User: What chemical problem does this site on SarZ, an HTH-type transcriptional regulator from Lactobacillaceae, pose for a minibinder?

Target: MSKQDIFYDELCLSVYTTNRYFHQLYQVVLGEYELTYLQYMVLLNIKKQGRCTLAIICHNLDLDTNTLTPVVKKLMMKQWVRRERSIADKRSFELFLTDSAEQRFEFIQNKIAKIQAKLVGNEQQKFTKILKQMHGLNEQVAEIISDLTNED

Starting binder: SIEDEFDALWDLLEEAEEKSPPGAAPEFDELQRRLIKIYQMIENGEDEDEIRREMRAVLRDVLRVVRSQ

Backbone model:
Amino acid sequence: MSKQDIFYDELCLSVYTTNRYFHQLYQVVLGEYELTYLQYMVLLNIKKQGRCTLAIICHNLDLDTNTLTPVVKKLMMKQWVRRERSIADKRSFELFLTDSAEQRFEFIQNKIAKIQAKLVGNEQQKFTKILKQMHGLNEQVAEIISDLTNED
Amino acid sequence: SIEDEFDALWDLLEEAEEKSPPGAAPEFDELQRRLIKIYQMIENGEDEDEIRREMRAVLRDVLRVVRSQ
Repeated sequence: MSKQDIFYDELCLSVYTTNRYFHQLYQVVLGEYELTYLQYMVLLNIKKQGRCTLAIICHNLDLDTNTLTPVVKKLMMKQWVRRERSIADKRSFELFLTDSAEQRFEFIQNKIAKIQAKLVGNEQQKFTKILKQMHGLNEQVAEIISDLTNED
Repeated sequence: SIEDEFDALWDLLEEAEEKSPPGAAPEFDELQRRLIKIYQMIENGEDEDEIRREMRAVLRDVLRVVRSQ
């Protein structure tokens, strides 16, 4: 096995394990609220967008409607999310956090912030560089995937 | 199962709201609040006969609202 093959394996494995550890880290807090990581990412998108349709969430998370429809349904049953018919397009519905969910989400974000502060410490600039590098990597991988799928 | 029956009723409510004019929103909001209460009864393990009775009442009211449109 070449040194280059070892490097490729390590790159792939490092991305995989980092993602798994962030899931576990967030589940320490999210388990208390009976939320999955995906449910939390949906809530985060709704909070960030202010006005949010299912289509917008699907786009932002790169998931199809068949995956996200049951997630949103469960969040509405648990009173995290409500929907309203759009004034601008009466055929569509917009998603919002409920009033009670706004307070609960703030508590979750505060707990996550404390955990993230342990990770980041006084090294904000280091983690800003890591974030930029991850964004760059994601863009490069997405372009390669697009090129490979379009060549076939 | 009672969970499957509940999921079907929830889907029916959402479909009915989507096909109704916007002016029916208060009626559908009330029906959804009743379904959320029933969901809590299921999660709490309350009596299944009572839960089904409540679901049938919601179903009747969904159909009544749809017919009034």

Expert: It mixes positive charge with greasy surface. The target's helical Lys73, Met76 and Met77 lead past Gln79 to strands bearing Arg83, Arg85 and Phe93, so a binder must accommodate both chemistries. Every structure and outcome here is a computational prediction, not a measurement.

User: Round 1 changes glutamate 17 to glutamine in the binder's first helix. Keep or toss, binding-wise?

Expert: Keep; predicted binding improves, making this the incumbent, the best design so far. The salt bridge to the target's Arg83 becomes a hydrogen bond, while packing on Phe93 and a backbone hydrogen bond to Arg85 persist. Perhaps a neutral amide is easier to bury beside an aromatic ring.

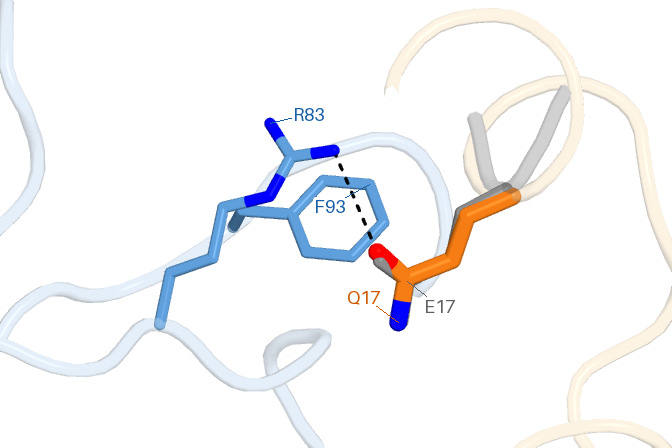
Glutamate 17 to glutamine near Arg83 and Phe93, with the old side chain gray, the new orange and target residues blue. Dashes in these pictures mark polar contacts in a single prediction; a bond that most other predictions lack is treated as absent in the text.

User: With aspartate 7 to phenylalanine and tyrosine 39 to glutamine, does the variant bind more tightly than the incumbent?

Expert: No, far less tightly by prediction, and its placement is uncertain. The incumbent's Asp7 pairs with the target's Lys73, and its Tyr39 rests on Met77. Either loss could be responsible.

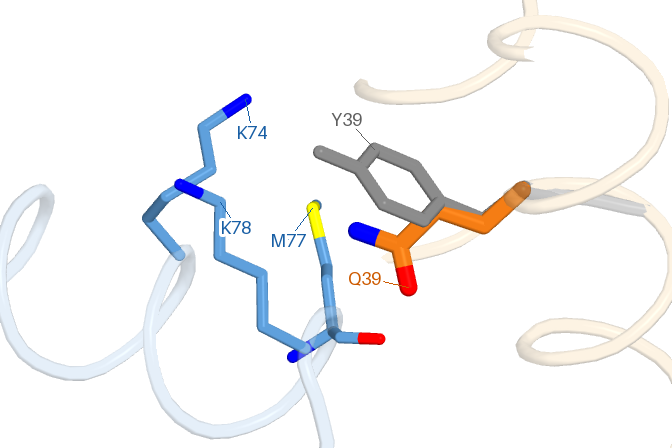
Tyrosine 39 to glutamine, overlaid on the earlier pose, near the target's Lys74, Met77 and Lys78.

User: Might tyrosine 39 to arginine be expected to bind more poorly?

Expert: Yes, much poorer binding is expected, with no reliable docking. A positive charge probably makes a poor replacement for the ring covering the target's Met77, especially near Lys74 and Lys78.

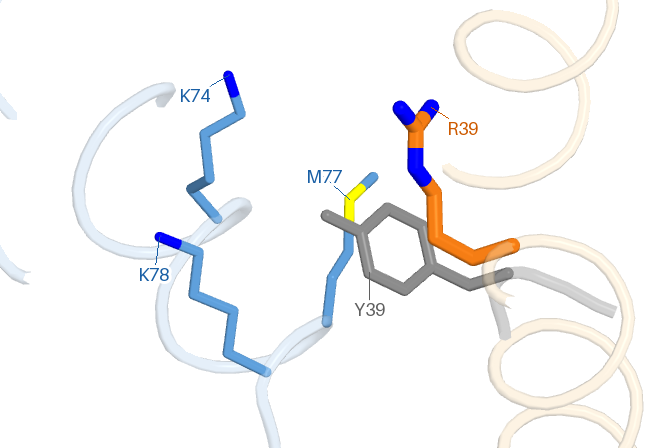
Tyrosine 39 to arginine near the target's Lys74, Met77 and Lys78.

User: What does glutamate 18 to arginine do to the strength of the complex?

Expert: It weakens the modelled complex greatly, leaving the arrangement in doubt. The binder's Glu18 forms a salt bridge with the target's Arg83 and lies against Phe93; reversing its charge likely turns attraction into repulsion.

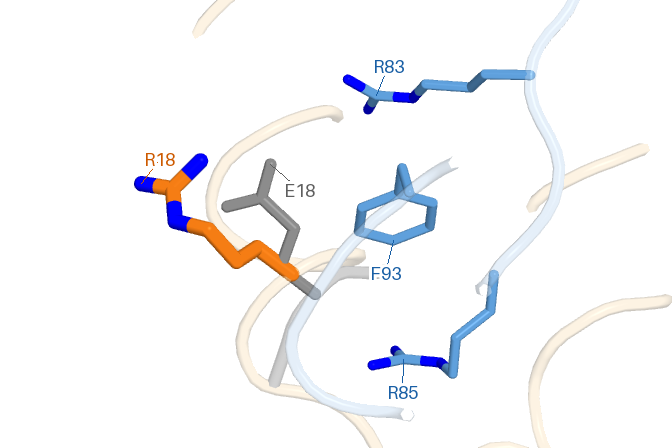
Glutamate 18 to arginine near the target's Arg83, Arg85 and Phe93.

User: Glutamate 18 to arginine plus tyrosine 39 to histidine: keep or toss?

Expert: Toss; predicted binding is far worse, without a dependable pose. Arg18 alone already does that, so this round says little about histidine against the target's Met77.

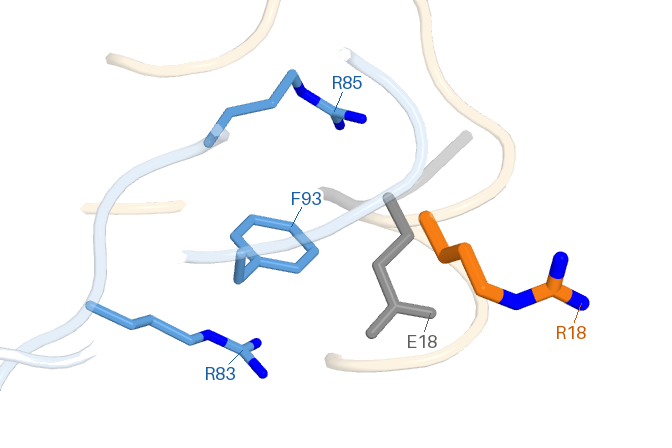
Glutamate 18 to arginine beside the target's Arg83, Arg85 and Phe93.

User: Does isoleucine 36 to methionine, in the second helix, tighten binding?

Expert: No, the prediction is much weaker binding and no trustworthy placement. The binder's Ile36 nestles against the target's Gln79. Methionine is also hydrophobic, so the compact, branched shape may be what matters.

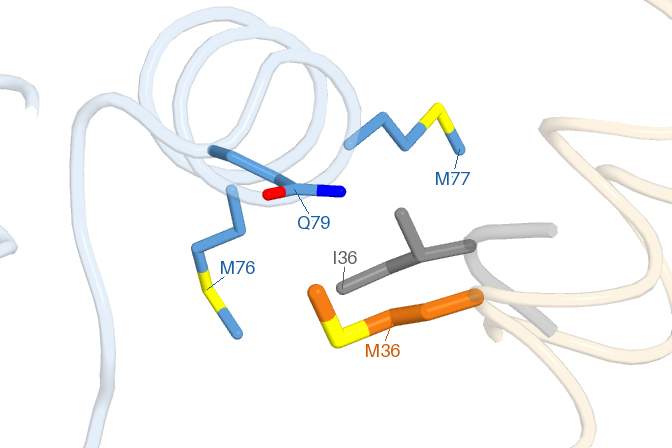
Isoleucine 36 to methionine near the target's Met76, Met77 and Gln79.

User: Might glutamate 14 to methionine with leucine 63 to glutamate bind more poorly?

Expert: No; it should bind better by prediction, and both mutations join the incumbent. Like the glutamate, Met14 packs against the target's Arg83 and shares a backbone hydrogen bond with it. Position 63, in the third helix, has no lasting target contact either way. These unchanged contacts neither explain the gain nor assign credit.

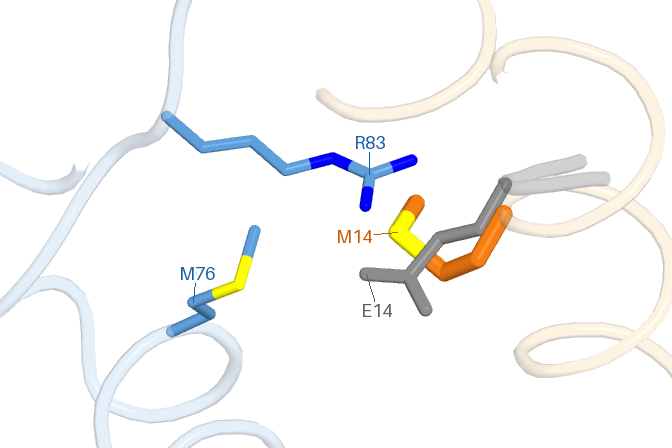
Glutamate 14 to methionine near the target's Met76 and Arg83.

User: How does glutamine 17 to leucine affect the complex's strength?

Expert: It sharply weakens the computed complex. Leucine retains the contacts with the target's Phe93 and Arg85 but cannot hydrogen-bond to Arg83, and the binder's Met14 stops packing there too. A new hydrogen bond from Tyr39 to the target's Lys74 apparently cannot compensate. Arg83 seems to need a polar partner here.

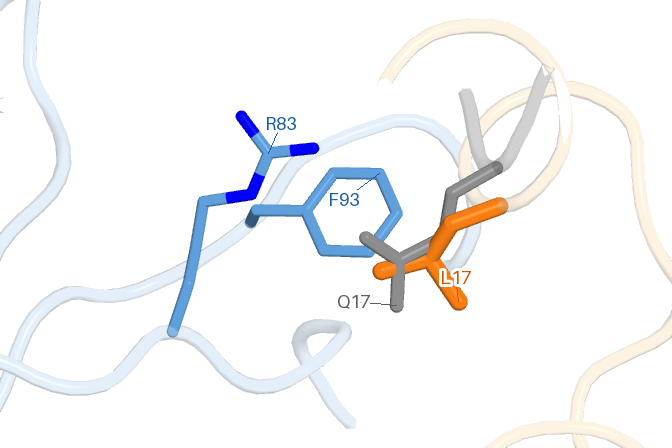
Glutamine 17 to leucine near the target's Arg83 and Phe93.

User: Glutamate 27 to glutamine and tyrosine 39 to phenylalanine: keep or toss?

Expert: Either; predicted binding is essentially unaffected, so the incumbent stays. Position 27 makes no steady target contact before or after. Phe39 still covers the target's Met77, suggesting the hydroxyl is dispensable.

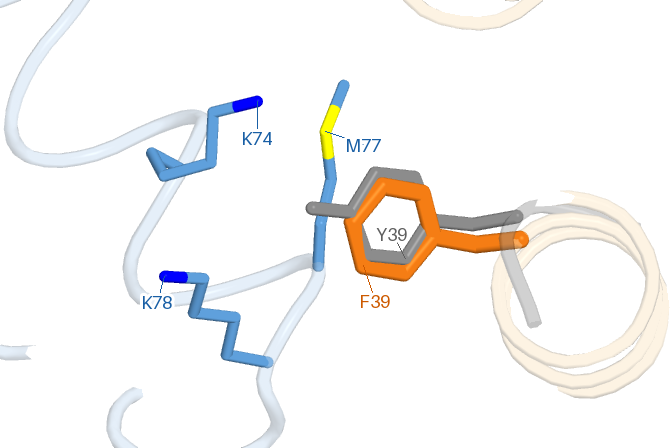
Tyrosine 39 to phenylalanine near the target's Lys74, Met77 and Lys78.

User: Does the glutamate 18 to lysine variant bind more tightly?

Expert: No, far less tightly in the model. Lysine still reaches the target's Phe93 but forfeits the Arg83 salt bridge. As with arginine, like charges probably repel.

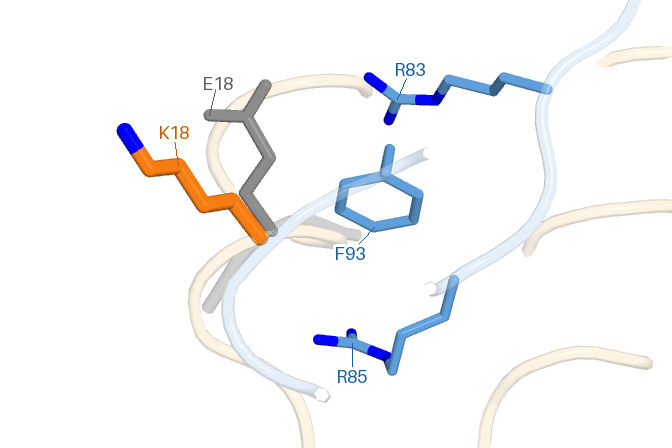
Glutamate 18 to lysine near the target's Arg83, Arg85 and Phe93.

User: Would alanine 25 to aspartate be expected to bind more poorly?

Expert: No; better binding is expected, and it becomes the incumbent. The alanine, in the second helix, has no consistent target contact. Aspartate adds a salt bridge to the target's Arg85, which plausibly explains the gain.

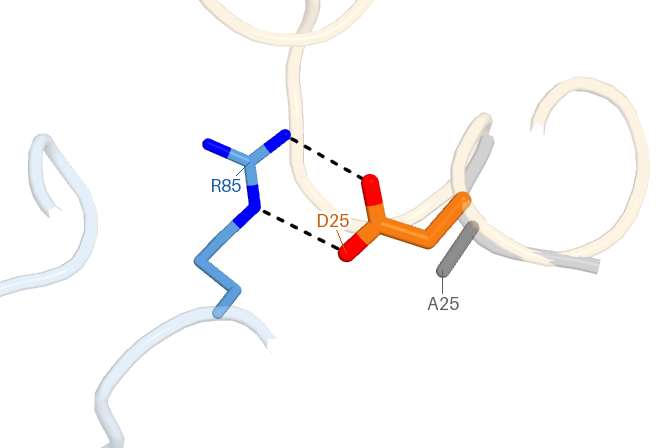
Alanine 25 to aspartate near the target's Arg85.

User: What does tryptophan 10 to methionine do to the complex's strength?

Expert: Nothing notable is predicted, and tryptophan stays. Methionine covers the same target residues, Lys73, Met76 and Met77. The binder's Asp7 stops packing on Lys73, but its Met14, Ile36 and Tyr39 gain contact with Met76, Met77 and Lys74 respectively, perhaps offsetting the smaller side chain.

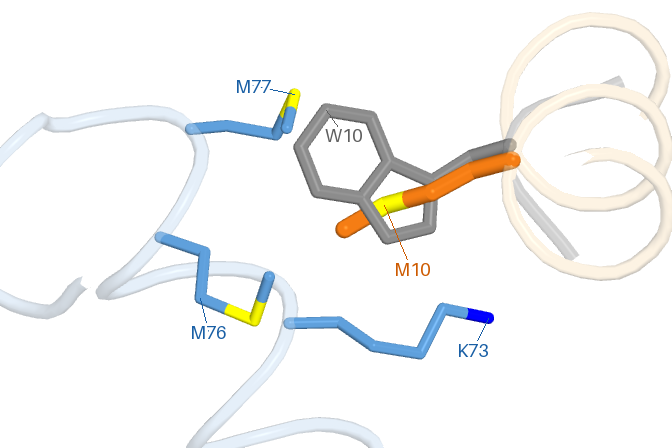
Tryptophan 10 to methionine near the target's Lys73, Met76 and Met77.

User: Tyrosine 39 to isoleucine: keep or toss?

Expert: Either; computed binding is about the same, and tyrosine stays. Isoleucine also sits on the target's Met77, so hydrophobic cover seems sufficient without a ring.

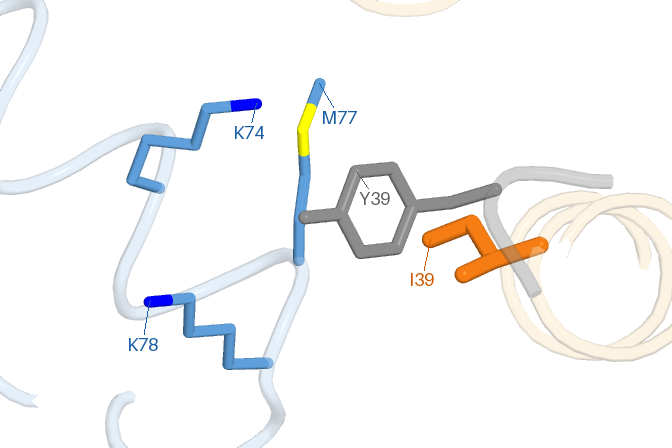
Tyrosine 39 to isoleucine near the target's Lys74, Met77 and Lys78.

User: Do phenylalanine 6 to leucine and methionine 14 to arginine together bind more tightly?

Expert: No, less tightly by prediction. Leu6 only grazes the target's Met77, where phenylalanine packs. Arg14 still lies against the target's Arg83 but loses the backbone hydrogen bond and brings like charges together. Either mutation could account for the decline.

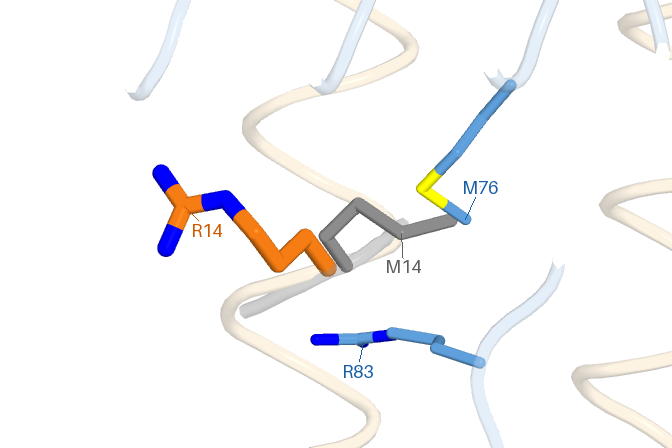
Methionine 14 to arginine near the target's Met76 and Arg83.

User: Might proline 22 to glutamine bind more poorly?

Expert: No; predicted binding is similar, and proline stays. Both residues lean on the target's Arg85 and Lys90, so proline's rigid ring appears unnecessary.

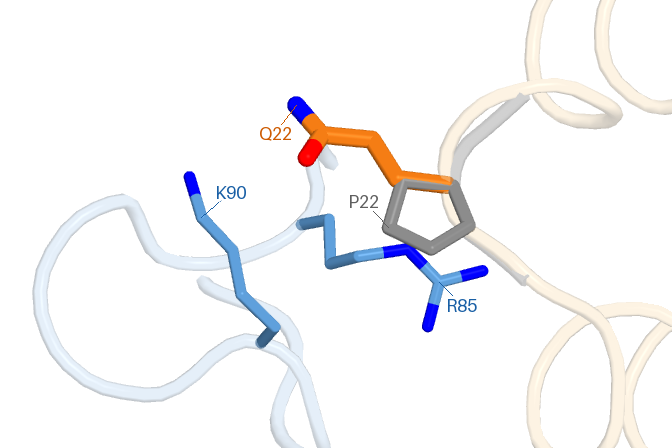
Proline 22 to glutamine near the target's Arg85 and Lys90.

User: What does aspartate 7 to isoleucine do to the complex?

Expert: Nothing notable to its modelled strength, so aspartate stays. Isoleucine gives up the salt bridge to the target's Lys73, merely brushing it and Met77, while the binder's Tyr39 gains a hydrogen bond to Lys74. That bridge looks expendable, so its loss alone probably doesn't explain round 2.

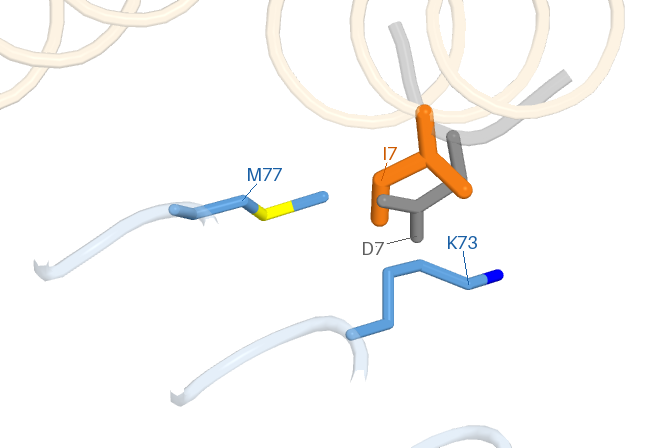
Aspartate 7 to isoleucine near the target's Lys73 and Met77.

User: Glutamine 40 to arginine: keep or toss?

Expert: Either; predicted binding hardly changes, and glutamine stays. Arginine hydrogen-bonds to the target's Gln79, which the incumbent's glutamine scarcely reaches. Meanwhile the binder's Asp7 loses its packing and salt bridge with Lys73, possibly cancelling any benefit.

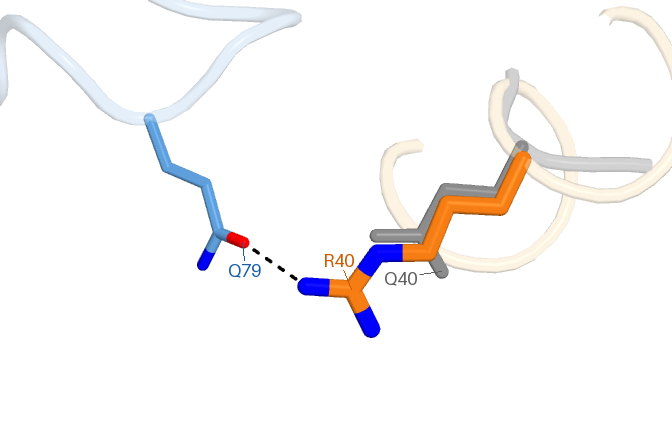
Glutamine 40 to arginine near the target's Gln79.

User: Which design comes out best?

Expert: The round 11 design, carrying glutamate 14 to methionine, glutamate 17 to glutamine, alanine 25 to aspartate and leucine 63 to glutamate. Its interface is confidently modelled, and its predicted binding is far better than the start's.

Final binder: SIEDEFDALWDLLMEAQEKSPPGADPEFDELQRRLIKIYQMIENGEDEDEIRREMRAVLRDVERVVRSQ

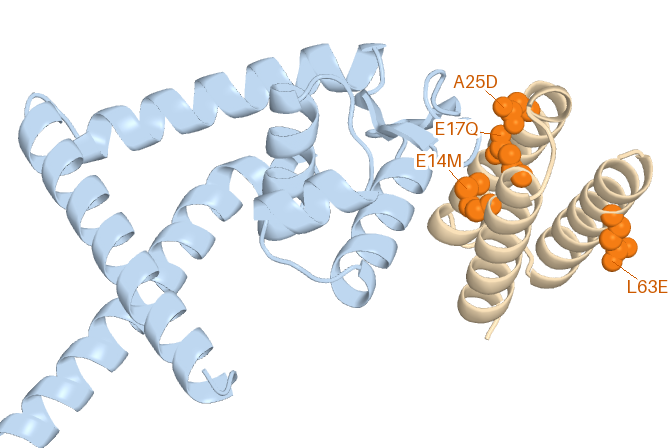
The final complex, target pale blue and binder pale orange, with side chains that differ from the start as orange spheres.

User: So what does this target want from a binder?

Expert: Facing the target's Arg83, Arg85 and Phe93, the predictions favor polar and acidic partners: glutamine at binder position 17, glutamate at 18 and aspartate at 25. Backbone hydrogen bonds involving 14, 17 and 20 accompany them, and methionine suits 14, though its gain is never isolated.

Around the target's Met76, Met77 and Gln79, they favor hydrophobic cover: tryptophan or methionine at 10, isoleucine at 36, and tyrosine, phenylalanine or isoleucine at 39, with Phe6 alongside. The binder's Asp11 pairs with Lys73 but goes untested, while 7, 22 and 40 each tolerate a substitution.

The predictions argue against positive charge at 18 or 39, leucine at 17, methionine at 36, and combining leucine at 6 with arginine at 14.